# A nanobody against a clostridial pyridoxal phosphate homeostasis protein

The target is a pyridoxal phosphate homeostasis protein from Clostridia, and the binder is a nanobody (VHH). All structures and outcomes here are computed predictions, untested by experiment. Residues are numbered sequentially along each chain, not by an antibody scheme.

Target sequence: MRERLATVRQRIGQAALQAGRQPGEITLIGVSKFFTAEKAIAAVNLGLADLGENRVQEMLPKIEQLARLDLHPRWHLIGTLQKNKVRQVIGRVHLIHSADSMALLAEINQRSIMAGLVSEVLIQVNTAGEITKHGFEPEQLADAVEQVLQMPGILLRGLMTMAPLLENPDETLPIFSQTRELFCQISKHVAQHPDFNVLSMGMSHDYLQAIRCGATHVRIGTAIFGPRL

Starting design: EVQLVESGGGVVQPGGSLRLSCAASGFSVILRELYWYRQAAGIERELIARISYDDSTDYVDSVKGRFTISRDNSENTMYLQMNSLRAEDTGLYYCAKRSLLSPNRDPDIWGQGTLVTVSS

In silico complex, binder last:
């Protein structure tokens, strides 16, 4: 793990510098899904501050296990969130990346208000087209953003997208470039909302391409944790 | 308060040009699908031009090559440049917006219309 994490950090830093950026601009999220809590503990002890999980039922026990060891990484929910699981997540995660419908955003808003807190959220956008069916279509994004900005239980932090697994990762550049363009245009529109500054895109196979296109957060699993059993 | 306000209508000779403006308030034109409709006397409103979220454009055949839809995000305004005007272009011109969160709905916000008269 130590060598894998060091290699990933070095590649992130090189890609950032080649894009005219500082390495510290990119947040590395270790995707711990399907790995043991012991592997998550090892990663945090090696200085990984951010962990990502797809499923609430897997994430919550890991949060508890790490907390018993006084380990408090920033937890990111990066997989599909069902409305009936929202109550269990509120107040437990640093950032929800996977808000992919107005119905889900309304549930997050309502549960956050009822809990007396504000949840930080990214809107998931489908810039990959018909290859994936998750996220808002780009044409819906302006309407969704304006509605979310009226939700007192949500702090809108930015956008998330997922590219498909492509044999040549350079084929993801149009997807990430389009997502960057949408992000920049919305940032100008919501300039009075200063916390819209997260662009979550790039995974184990395409994070270098995502960094070239302006990603602020990359979600990396197997390149850190190794193959899953 | 969400509004669309058209301006720039008037009387023009056949073959002339006119530029219509659609000023938006209460929402931003950034990344939105916006429309121009036209209504001749005694006829239902017809869609004539569309600008998509990415600035791609579509036109009905009767105006294609003569009319140009555009937007200026800094002025929060949409435009319709009308060239080579014909008598059949006479009518009320409306700008409109649709919420794409509900793709089966007609436009939900309309302007009041601006009159264009093409007469010799």
């Amino acid at each position: 793990m130590r060598e894998r994490l060091a290699t990933v950090r070095q590649r992130i830093g090189q890609a950032a510098l080649q894009a005219g950026r500082q390495p510290g601009e990119i947040t590395l999220i270790g995707v711990s899904k399907f790995f043991t809590a012991e592997k998550a503990i090892a990663a945090v002890n090696l200085g990984l501050a951010d962990l990502g999980e797809n499923r609430v039922q897997e994430m919550l026990p890991k949060i508890e296990q790490l907390a018993r060891l006084d380990l408090h990484p920033r937890w990111h929910l990066i997989g599909t969130l069902q409305k009936n699981k929202v109550r269990q997540v509120i107040g437990r995660v640093h950032l929800i990346h996977s808000a992919d419908s107005m119905a889900l955003l309304a549930e997050i808003n309502q549960r956050s208000i009822m809990a007396g807190l504000v949840s930080e959220v990214l809107i998931q956008v489908n810039t990959a087209g018909e290859i994936t069916k998750h996220g808002f279509e780009p044409e819906q994004l302006a309407d969704a953003v304006e509605q979310v900005l009226q939700m007192p239980g949500i702090l809108l932090r930015g956008l998330m997208t997922m590219a498909p697994l492509l044999e040549n990762p350079d084929e993801t550049l149009p997807i990430f470039s389009q997502t960057r363009e949408l992000f920049c245009q919305i940032s100008k529109h919501v300039a009075q909302h200063p916390d819209f500054n997260v662009l979550s895109m790039g995974m184990s196979h395409d994070y270098l391409q995502a960094i070239r296109c302006g990603a602020t957060h990359v979600r990396i699993g197997t390149a850190i944790f190794g193959p899953r059993l | 308060e969400v509004q669309l306000v058209e301006s720039g209508g008037g009387v023009v000779q056949p073959g002339g040009s006119l530029r219509l403006s659609c000023a938006a308030s209460g929402f931003s034109v950034i990344l939105r699908e916006l429309y121009w409709y036209r209504q001749a006397a005694g006829i239902e409103r017809e869609l004539i031009a569309r600008i998509s979220y990415d600035d791609s454009t579509d036109y009905v055949d009767s105006v294609k090559g003569r009319f140009t839809i555009s937007r200026d995000n800094s002025e929060n305004t949409m435009y319709l440049q009308m060239n080579s005007l014909r008598a059949e272009d006479t009518g009320l011109y409306y700008c409109a917006k649709r919420s794409l969160l509900s793709p089966n709905r007609d436009p939900d916000i309309w302007g009041q219309g601006t009159l264009v008269t093409v007469s010799s």

The starting design sits on a largely helical face of the target. In CDR1, the backbone of S28 hydrogen-bonds to target E146, I30 and L31 lie along the target's L182 to H189 stretch, and R32 pairs with target D143 and E146. CDR2 sets Y53 against target P138, E139 and L182. In CDR3, K97 and the backbone of L100 also engage target D143, while L101 nestles among target M102, F136, Q140, D143 and A144.

Each trial mutates the incumbent, the best design so far, and is judged against it.

## Trial 1: R32K

The R32K variant's affinity is estimated to be far lower than the incumbent's. In CDR1, R32 rests against target A142 and D143 and forms salt bridges with D143 and E146. With lysine, no reliable binding pose emerges. The charge is conserved, so charge alone seems insufficient here.

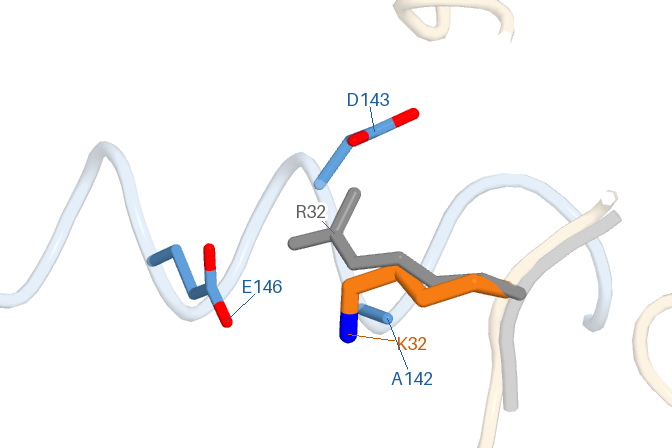
R32K overlaid on the incumbent's pose, with the old side chain gray, the new one orange, and target A142, D143 and E146 blue. Throughout, dashed lines are the polar contacts of just the one model drawn; the discussion ignores those that don't recur across predictions.

## Trial 2: S99N

Under S99N, predicted binding is better. This CDR3 residue only grazes target D143, as either serine or asparagine, so the contacts do not explain the gain. S99N is carried forward.

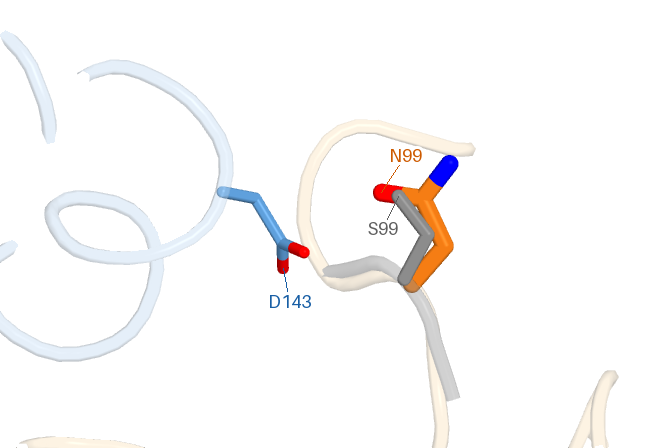
S99N beside target D143.

## Trial 3: Y53N

Y53N is predicted to make a much looser binder than the incumbent. The CDR2 tyrosine lies against target P138, E139 and L182 and hydrogen-bonds to Q178, whereas the variant cannot be placed with confidence. Asparagine can form hydrogen bonds, but probably lacks the reach and surface of the ring.

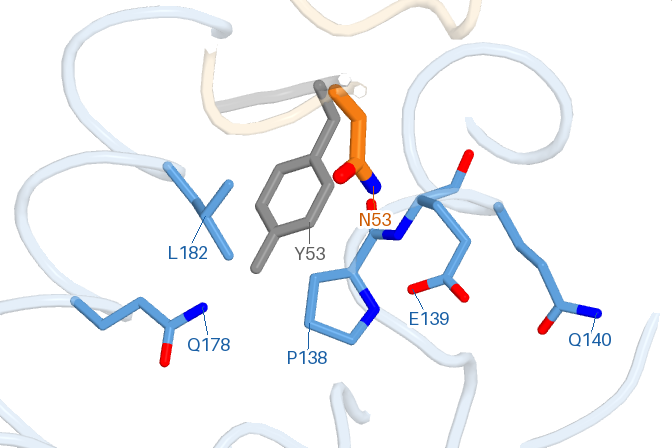
Y53N overlaid on the incumbent's pose, with target P138, E139, Q140, Q178 and L182.

## Trial 4: Y53V

The verdict on Y53V is much poorer predicted binding. No dependable pose replaces the tyrosine's fit against target P138, E139 and L182. Valine is hydrophobic, but presumably too short to span this patch, and its side chain cannot hydrogen-bond to target Q178.

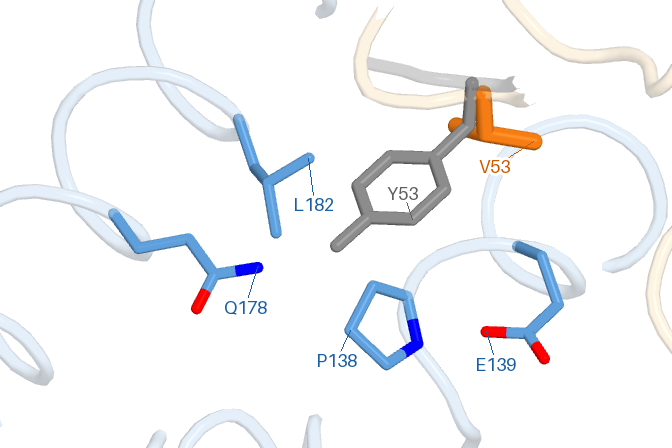
Y53V overlaid on the incumbent's pose, with target P138, E139, Q178 and L182.

## Trial 5: I30L

The I30L variant's affinity is estimated to be close to the incumbent's. Both isomers contact target Q185 and H189 from CDR1, suggesting that this surface is indifferent to where the side chain branches. The incumbent keeps I30.

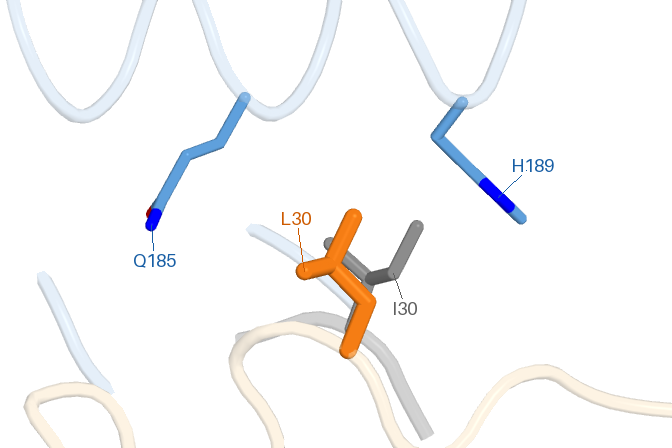
I30L with target Q185 and H189.

## Trial 6: I30F

Under I30F, modelled binding is essentially unaffected. Phenylalanine keeps the contact with target H189 and trades Q185 for I186, while binder L100 loses its packing against target Q140. The site appears to accommodate a ring without net benefit, and I30 stays.

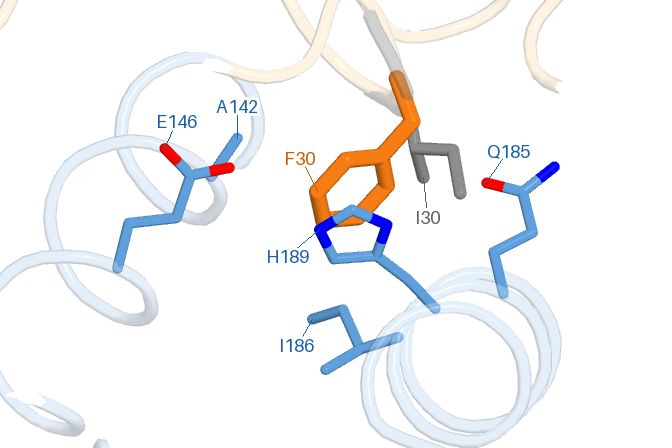
I30F with target A142, E146, Q185, I186 and H189.

## Trial 7: Y53M

Y53M is expected to bind far more loosely than the incumbent. The tyrosine's contacts with target P138, E139, Q178 and L182 give way to an uncertain pose. Together with asparagine and valine, methionine suggests that polarity, hydrophobicity or length alone cannot replace a rigid ring tipped with a hydroxyl.

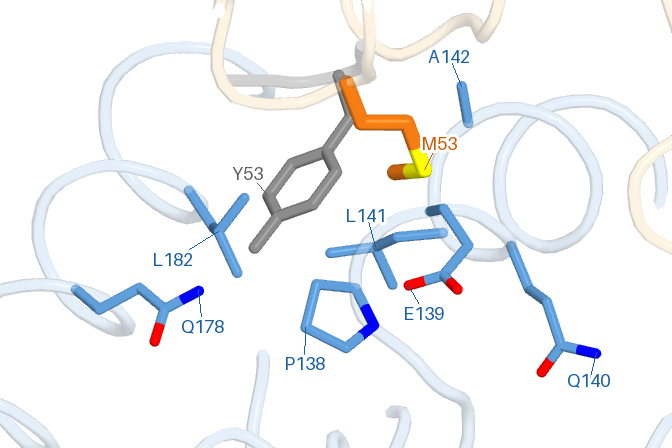
Y53M overlaid on the incumbent's pose, with target P138 through A142, Q178 and L182.

## Trial 8: L100I

For L100I, the result is poorer predicted binding. In CDR3, both side chains lean on target E139 and Q140. The backbone at this position keeps its hydrogen bond to target D143 but loses the one to Q140. Isoleucine branches next to the main chain and may disturb the loop's approach. L100 is retained.

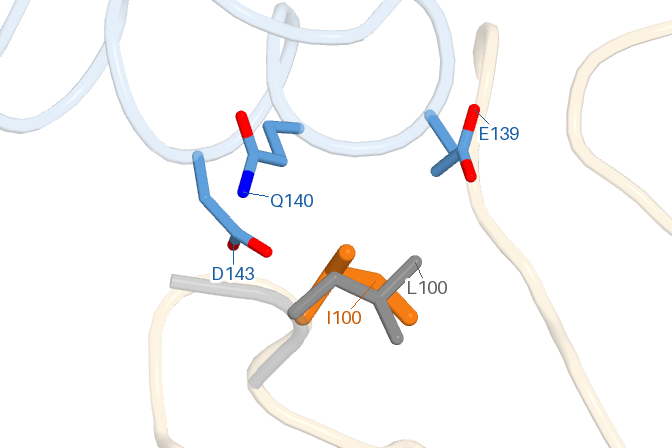
L100I with target E139, Q140 and D143.

## Trial 9: N104S

The N104S variant's affinity is estimated to be higher than the incumbent's. Neither residue makes a lasting contact with the target, so the interface offers no direct explanation, though an effect on the shape of CDR3 is possible. N104S joins S99N in the incumbent.

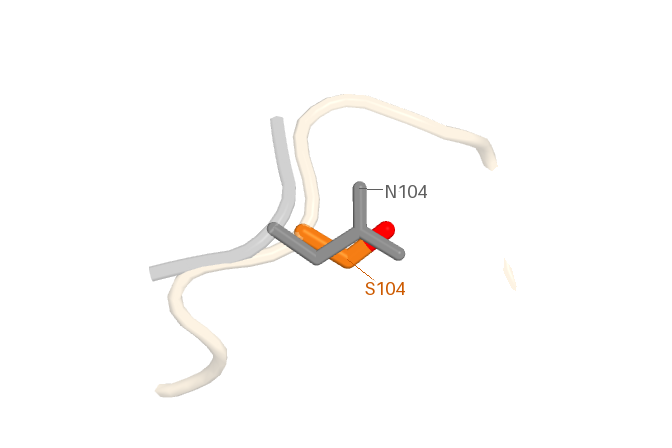
N104S, with no target residue near enough to be drawn.

## Trial 10: K97N

Under K97N, computed binding is far worse. K97, at the base of CDR3, forms a salt bridge with target D143, and the variant finds no convincing pose. The shorter, neutral asparagine plausibly leaves this acidic patch less well compensated.

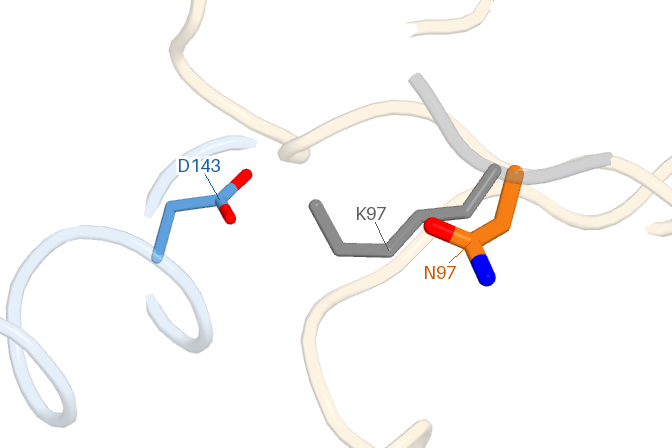
K97N overlaid on the incumbent's pose, with target D143.

## Trial 11: N99Y

N99Y is predicted to loosen binding greatly. N99 only brushes target D143 and Q147, yet with tyrosine the binder has no well-defined placement. Such light contacts hardly account for the loss, but a bulky ring may crowd the interface or the loop itself.

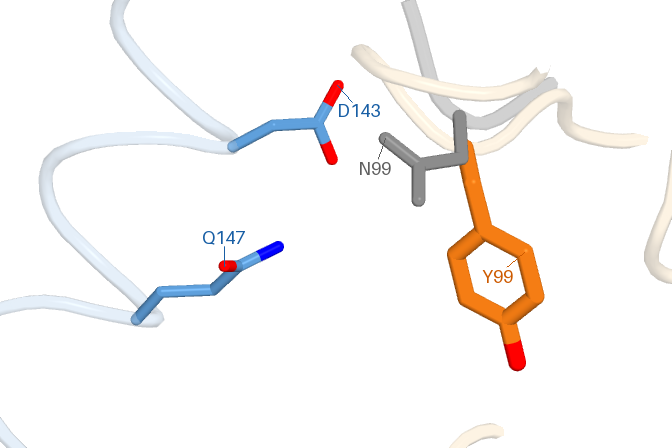
N99Y overlaid on the incumbent's pose, with target D143 and Q147.

## Trial 12: R32M

R32M comes out with much poorer predicted binding. Arginine touches target A142 and bridges D143 and E146, while methionine yields no trustworthy pose. It keeps much of the length but cannot pair with either carboxylate. Since lysine also fares badly, the forked guanidinium group is probably what suits this site.

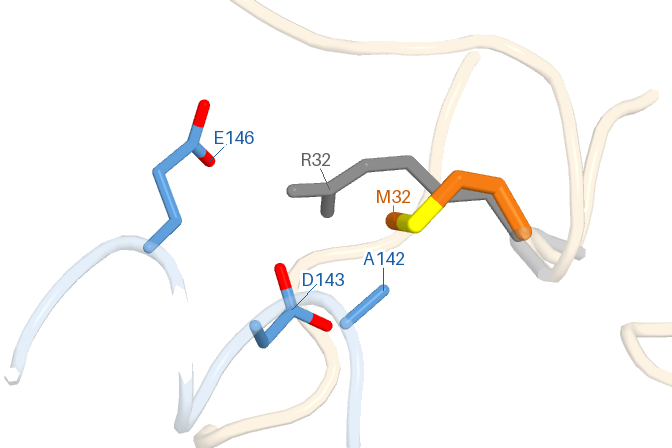
R32M overlaid on the incumbent's pose, with target A142, D143 and E146.

## Trial 13: L100S

The L100S variant's affinity is estimated to exceed the incumbent's. Serine preserves the backbone hydrogen bonds to target Q140 and D143, along with the packing against Q140. In place of leucine's packing on target E139, it hydrogen-bonds to that residue's backbone, and it adds a bond to D143. A small hydroxyl seems to match this polar start of a helix better than a hydrocarbon does. L100S is carried forward with S99N and N104S.

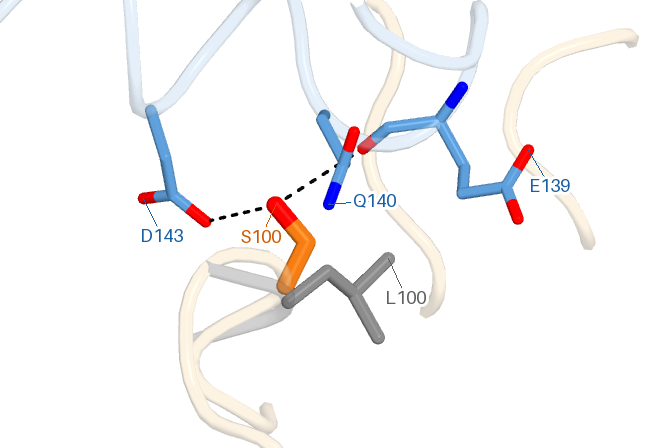
L100S with target E139, Q140 and D143.

## Trial 14: N99R

Under N99R, predicted binding is far worse. Asparagine makes only glancing contact with target D143, and arginine leaves the pose unresolved despite its complementary charge. As with tyrosine, excess size is a reasonable inference.

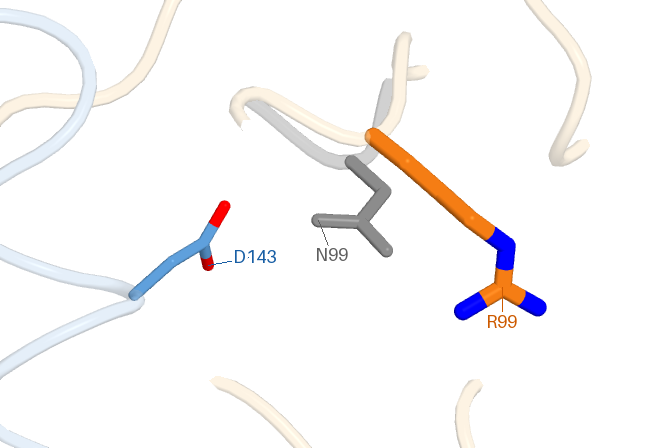
N99R overlaid on the incumbent's pose, with target D143.

## Trial 15: R32I

R32I is modelled as a looser binder than the incumbent. Isoleucine maintains contact with target A142 but forfeits the salt bridges to D143 and E146, which likely accounts for the decline. The contacts do not show why it costs less than lysine or methionine, which are tested on earlier incumbents. R32 stays.

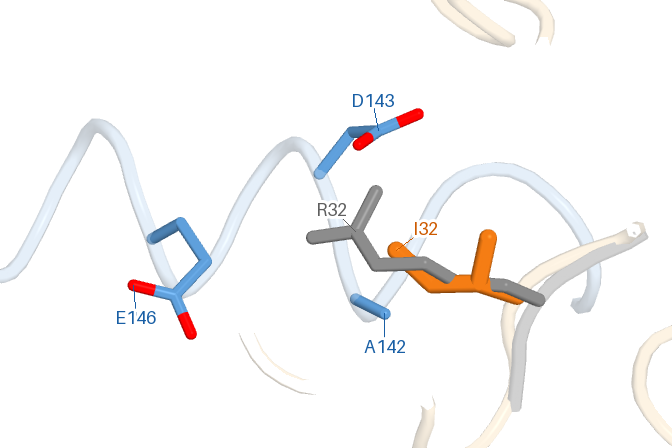
R32I with target A142, D143 and E146.

## The final design: S99N, L100S and N104S

The best design overall carries S99N, L100S and N104S. Its predicted binding is far better than that of the starting design, and its interface is modelled with moderate confidence.

Final sequence: EVQLVESGGGVVQPGGSLRLSCAASGFSVILRELYWYRQAAGIERELIARISYDDSTDYVDSVKGRFTISRDNSENTMYLQMNSLRAEDTGLYYCAKRNSLSPSRDPDIWGQGTLVTVSS

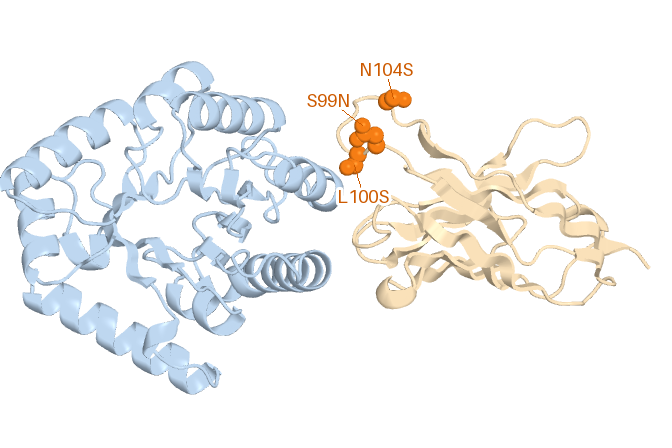
The final complex, with the target pale blue, the binder pale orange, and the side chains changed by S99N, L100S and N104S as orange spheres.

## What this target wants from a binder

The predictions favor specific polar partners for the target's acidic helix. Arginine at binder position 32 engages both target D143 and E146, and serine at binder position 100 hydrogen-bonds along target E139, Q140 and D143. Lysine is preferred over asparagine at binder position 97, although its salt bridge is not among the final model's contacts.

Around this polar core, the predictions favor tyrosine at binder position 53, for its packing and its bond to target Q178. Binder L31 and L101 supply hydrophobic contacts but are never varied. Binder position 30 accepts isoleucine, leucine or phenylalanine about equally. Asparagine at binder position 99 and serine at 104 are favored for reasons the contacts leave open.

On the binder, the predictions argue against replacing R32, even with lysine, against swapping Y53 for a smaller or flexible side chain, against isoleucine at position 100, and against bulky residues at position 99.